# Mutating a minibinder against a bacterial thioesterase domain-containing protein

Target sequence: MQDMRSRTTTWIDPRASAAAHEGLSGLAWLEAIVAGRIPQPPISATLDFVIVEARHGFAAFEGTPGEHVLNPMGSVHGGYACTLLDSALGSAVMSVLDAGTAYGTVQIGVHLVRPIGVETGRVRCEARIVHRGRALATASGELVDREGRVLAHGTTTCALFPRARS

Starting binder: SLEDDKISAREDLEYFEDVLEETDDESIKQASAFLYLNPFDALPHMRLSDENYNKIVSYILAGKYREKIAFMREIVESR

Predicted starting complex, target first:
Amino acid sequence: MQDMRSRTTTWIDPRASAAAHEGLSGLAWLEAIVAGRIPQPPISATLDFVIVEARHGFAAFEGTPGEHVLNPMGSVHGGYACTLLDSALGSAVMSVLDAGTAYGTVQIGVHLVRPIGVETGRVRCEARIVHRGRALATASGELVDREGRVLAHGTTTCALFPRARS
Amino acid sequence: SLEDDKISAREDLEYFEDVLEETDDESIKQASAFLYLNPFDALPHMRLSDENYNKIVSYILAGKYREKIAFMREIVESR
């Protein structure tokens, strides 16, 4: 039989994590995730990345892309970088929202500028708020390798709304 | 409660009005218009009939965002 690869992922019911968000500012919620008091979201288990830092107007994620995220040509799938940037960019927006405000992503733009492989190892994605308006927020970010080389960069536009729905 | 849902729905409409003031980018306006439909599905007392949903979508696809807002406000206030 062929050499099969397998991995196991587990996650906590996302509704329980959403409930833990109630009453917290966006930054306080992100800080709780970084501290391990609230679980990382299920996508983190699927793609092997986590939020590692959050500050007002800033978020950072780290990941180690493995064989399970390769494209058919043997490179890390561009969607891995896109998802990591989306997560970091959205978290930078979240970090400036009060407890009564949520966001939804309405646009993400990504430039993939250097190939990623399993040999790349740990990558880091930093995102910073650019503008926080009444109804729209924008952020920018970069994904870098261990030597600081830019692998991808991108932007987001998020629409803001009241958090009454959860 | 019905009153809590009406308050939330009104806030959503105000946020979308603010989007229209904050950008001239048509793609962001249209995407935002669709995003602000999701709350009406989540609010038990604000759920849209198929007929009303289809009419709202036709306004969005035509770029008639003020008509979309006005129609949805009528729905909220009629509940």

All structures and binding effects here come from computation rather than measurement.

## Round 1: E22R

Glu22, in the binder's first helix, rests against the target's Gly133, Arg134 and Ala135 and hydrogen-bonds to the backbone of residues 134 to 136. With E22R, the binder is predicted to hold the target far more loosely, so the starting design remains the reference, our best so far.

The variant cannot be placed reliably. Arginine probably fails to replace a carboxylate that accepts backbone hydrogen bonds, and it brings positive charge close to target Arg134.

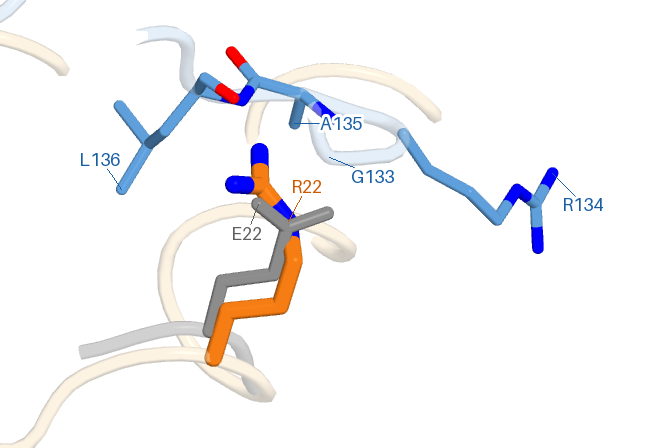
E22R overlaid on the earlier design's pose, with the old side chain gray, the new one orange, and target Gly133, Arg134, Ala135 and Leu136 blue. These views use one predicted model apiece and draw its polar contacts as dashes; the text goes by what most predictions agree on, which may be fewer bonds.

## Round 2: I28Y

Ile28, in the binder's second helix, nestles among target Val106, Gln107, Leu136 and Thr157. Predicted affinity after I28Y stands below that of the reference, and isoleucine stays.

No dependable bound structure emerges, but tyrosine may be too bulky for this patch of strands.

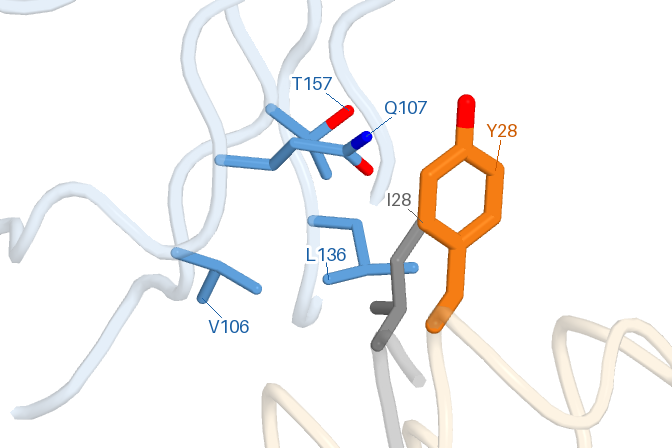
I28Y beside target Val106, Gln107, Leu136 and Thr157.

## Round 3: P39L

Pro39, further along the second helix, touches target Arg165. The P39L variant looks like a better binder in the prediction and becomes the reference.

Leu39 lies against target Phe161, which binder Leu35 and Tyr36 now leave. Leu35 picks up target Ala159, and binder Ser27 hydrogen-bonds to target Gln107. The gain may come from reaching Phe161, or from lifting proline's constraint on the helix.

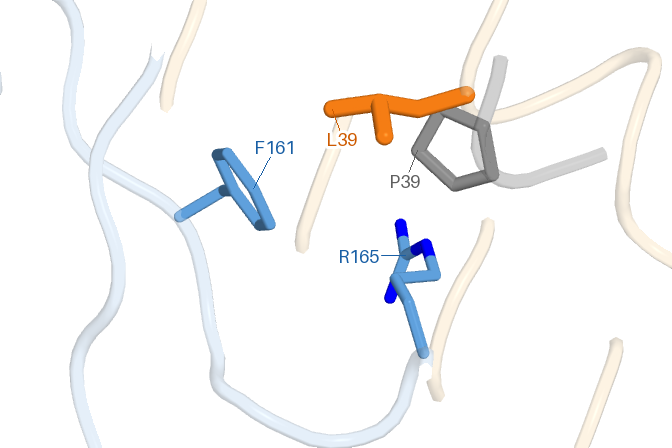
P39L with target Phe161 and Arg165.

## Round 4: I28V+L35G

Binder Ile28 covers the patch around target Leu136, while Leu35, on the same helix, meets target Gly104, Val106 and Ala159. Under I28V+L35G, interaction is predicted to be strongly disfavoured, and neither mutation is kept.

The binding geometry becomes uncertain. Both mutations remove nonpolar surface, and glycine can destabilize a helix, though their effects cannot be separated here.

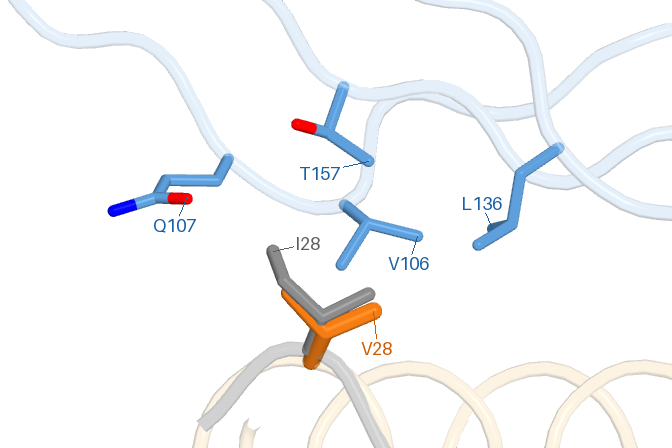
I28V with target Val106, Gln107, Leu136 and Thr157.

## Round 5: L43V

Leu43, in a binder loop, only grazes target Arg165. With L43V, the binder is expected to bind much like the reference, which stays in place.

Val43 makes no lasting contact, and binder Ser27 loses its hydrogen bond to target Gln107. Neither interaction seems to contribute much.

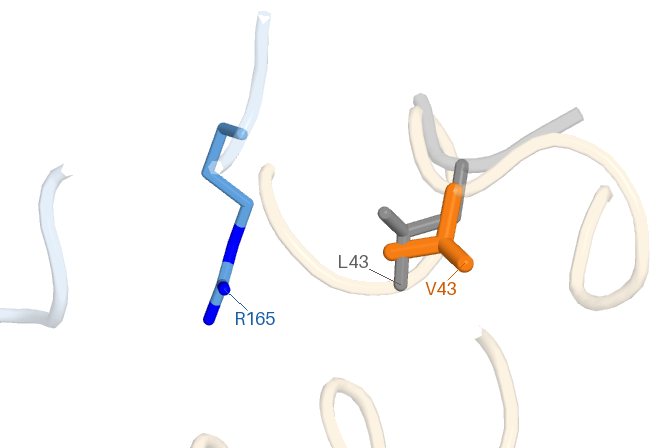
L43V near target Arg165.

## Round 6: E22D+I28V

In the reference, binder Glu22 adds a salt bridge with target Arg134 to its backbone hydrogen bonds, and binder Ile28 still fills its strand patch. Computed affinity after E22D+I28V falls below that of the reference, so both are dropped.

Asp22 merely brushes the target loop, without those bonds. Val28 keeps target Leu136 and Thr157 but loses Val106 and Gln107. Each side chain is one carbon shorter, so lost reach at either could be responsible.

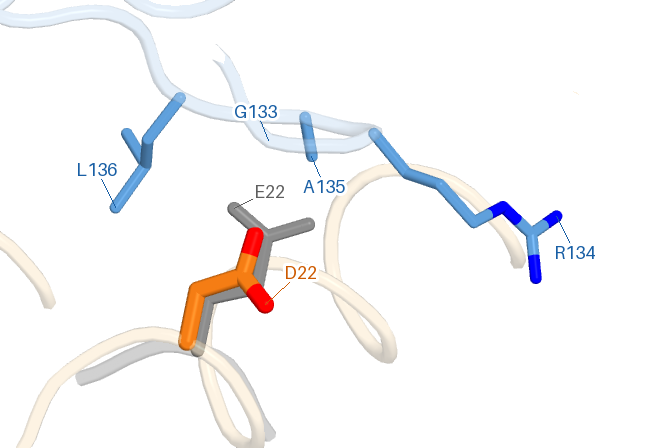
E22D with target Gly133, Arg134, Ala135 and Leu136.

## Round 7: L39E

Binder Leu39 leans on target Phe161. As modelled, the L39E variant looks neither better nor worse than the reference, and leucine is retained.

Glu39 also rests on Phe161, and binder Leu35 regains contact with that ring. Glutamate's methylene groups may suffice, suggesting that this position need not be strictly hydrophobic.

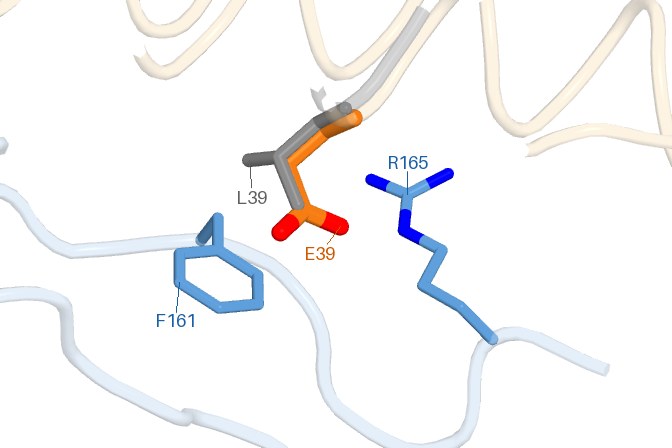
L39E with target Phe161 and Arg165.

## Round 8: D12Y

Asp12, in the binder's first helix, forms a salt bridge with target Arg165. Under D12Y, interaction is predicted to be strongly favoured, and this variant becomes the reference.

Tyr12 settles against target Phe161 and Pro162. Binder Glu11 takes over the pairing with Arg165, and binder Leu35 gains contact with Phe161. The likely benefit is added ring packing while the target's arginine keeps an acidic partner.

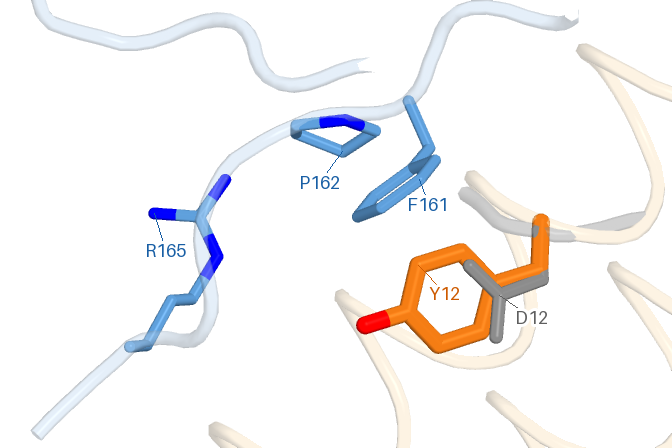
D12Y with target Phe161, Pro162 and Arg165.

## Round 9: S8T

Binder Ser8, a helical turn earlier, skims target Arg165. With S8T, the binder is predicted to hold on about as tightly as the reference, so serine stays.

Thr8 hydrogen-bonds to Arg165. Competition from water may leave such a bond with little net value.

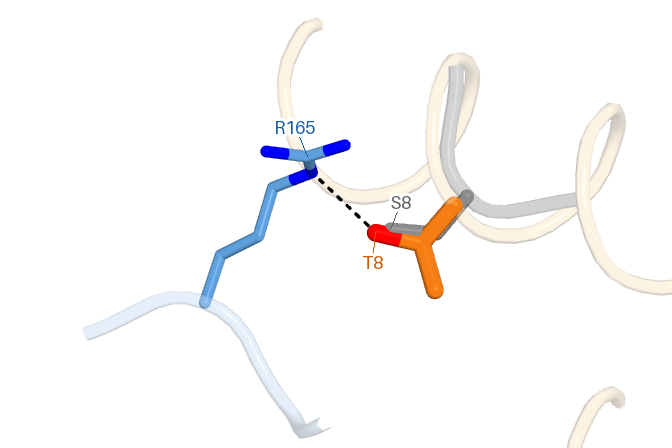
S8T beside target Arg165.

## Round 10: D4Y+Y36A

Asp4, early in the binder's first helix, lightly touches target Arg165. Tyr36, in the second, contacts target Ala159 and hydrogen-bonds to the backbone of Leu160. Predicted affinity after D4Y+Y36A stands far below that of the reference, and the pair is discarded.

Tyr4 just grazes target Ser166, and Ala36 has no stable partner. Binder Tyr12 also loses target Phe161 and Pro162, while binder Tyr15 loses Ala135. Removing Tyr36 plausibly loosens this whole region, although D4Y may share the blame.

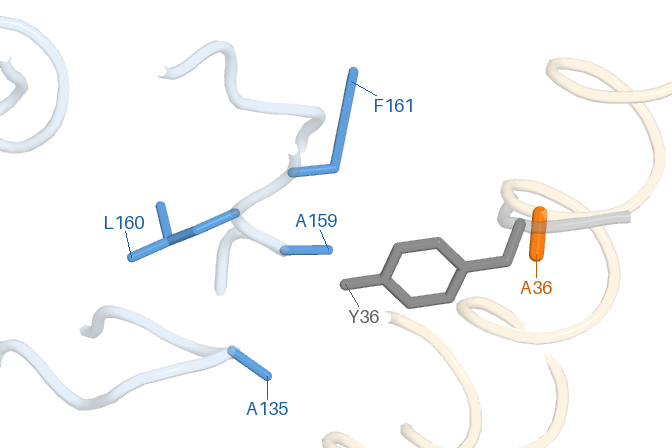
Y36A with target Ala135, Ala159, Leu160 and Phe161.

## Round 11: L35I

Binder Leu35 spans target Gly104, Val106, Ala159 and Phe161. The L35I variant looks like a worse binder in the prediction and is set aside.

Ile35 misses Ala159. Binder Ala31 and Ser27 lose target Val106 and Gln107 respectively, though binder Tyr36 gains Phe161. Branching closer to the backbone may change how the second helix sits on the strands.

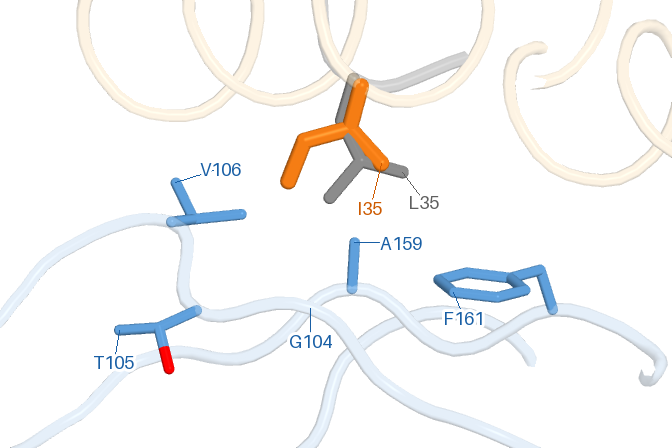
L35I with target Gly104, Thr105, Val106, Ala159 and Phe161.

## Round 12: N38E

Asn38, in the binder's second helix, has no consistent contact with the target. Under N38E, the computed interaction is essentially unaffected, and the reference holds.

Glu38 finds no partner either, which probably explains why the added charge matters so little.

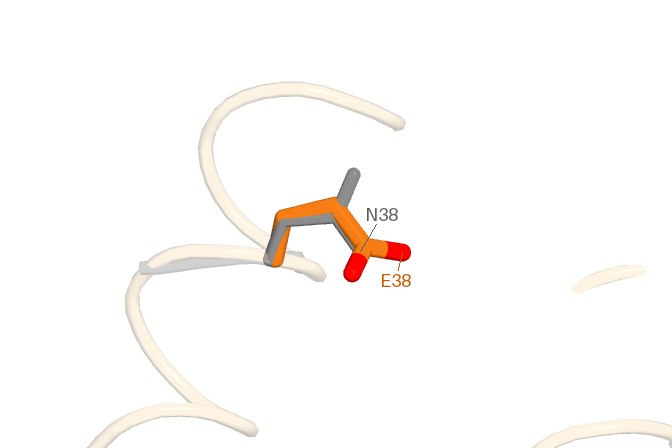
N38E, with no target residue near enough to draw.

## Round 13: D4N

Binder Asp4 sits at the fringe of target Arg165. With D4N, the binder is expected to bind about as well as the reference, so aspartate remains.

Asn4 rests more fully against Arg165. Apparently neither that contact nor the lost charge makes much net difference.

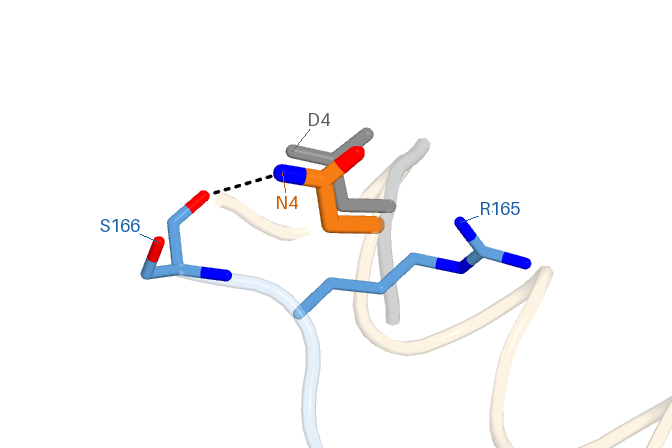
D4N near target Arg165 and Ser166.

## Round 14: D18S+D50K

Asp18, in the binder's first helix, forms a salt bridge with target Arg134, while Asp50, in the third, has no regular target partner. Modelled affinity after D18S+D50K stands above that of the reference, and both mutations carry forward.

Ser18 only brushes target Arg134 and Ala135, and Lys50 makes no persistent contact. The contacts do not explain the gain, and neither mutation can be credited alone.

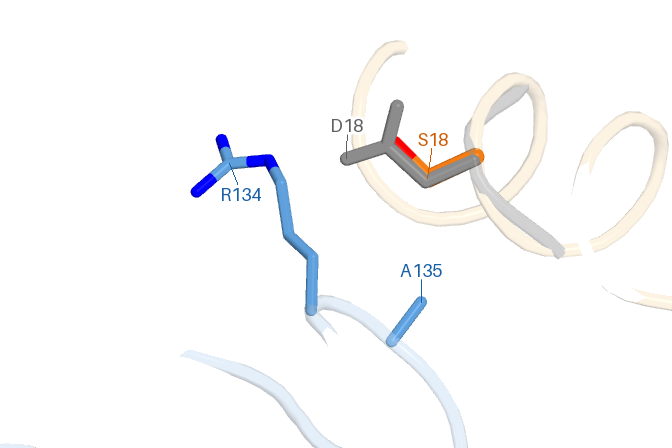
D18S with target Arg134 and Ala135.

## Round 15: L39W

Binder Leu39 still sits against target Phe161. In the prediction, the L39W variant looks like a far worse binder than the reference, and leucine stays.

Trp39 reaches target Gly104 as well as Phe161, but binder Leu35 loses Ala159 and Phe161, and binder Ala31 loses Val106. The large ring probably crowds its neighbours out of position.

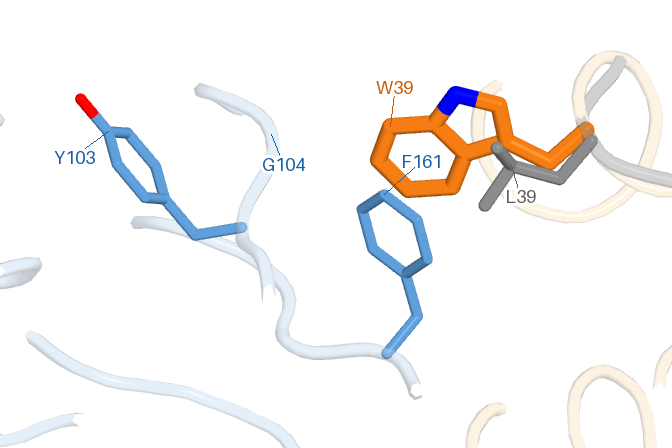
L39W with target Tyr103, Gly104 and Phe161.

## The resulting design: D12Y+D18S+P39L+D50K

The best design combines the mutations from rounds 3, 8 and 14. It is predicted to bind far better than the starting binder, with a confidently modelled interface.

Final sequence: SLEDDKISAREYLEYFESVLEETDDESIKQASAFLYLNLFDALPHMRLSKENYNKIVSYILAGKYREKIAFMREIVESR

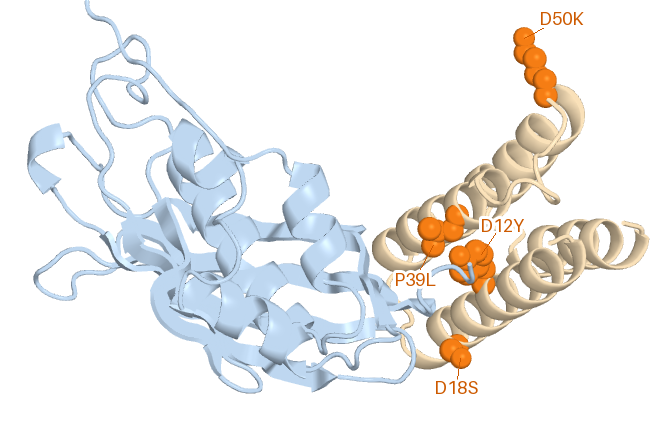
The final complex, with the target pale blue, the binder pale orange, and side chains that differ from the start as orange spheres.

## What this target wants

On the binder's first helix, the predictions favour tyrosine at position 12, joining Tyr15 around target Phe161 while Glu11 pairs with target Arg165. They also favour glutamate at 22, which has the reach and chemistry to hydrogen-bond to the target backbone from Arg134 to Leu136.

On the second helix, they favour closely fitted nonpolar side chains, Ile28 and Leu35, against the target's strands. Tyr36 and its bond to the backbone of target Leu160 look worth preserving, although it was only changed as part of a pair. Position 39 does best with a medium-sized side chain touching target Phe161, either leucine or glutamate.

Binder positions 4, 8, 38 and 43 tolerate the single mutations tried, and Ser18 with Lys50 is favoured for unclear reasons. The predictions argue against arginine at 22, bulky aromatics at 28 or 39, isoleucine at 35, and the paired mutations that trim side chains at 22, 28, 35 or 36.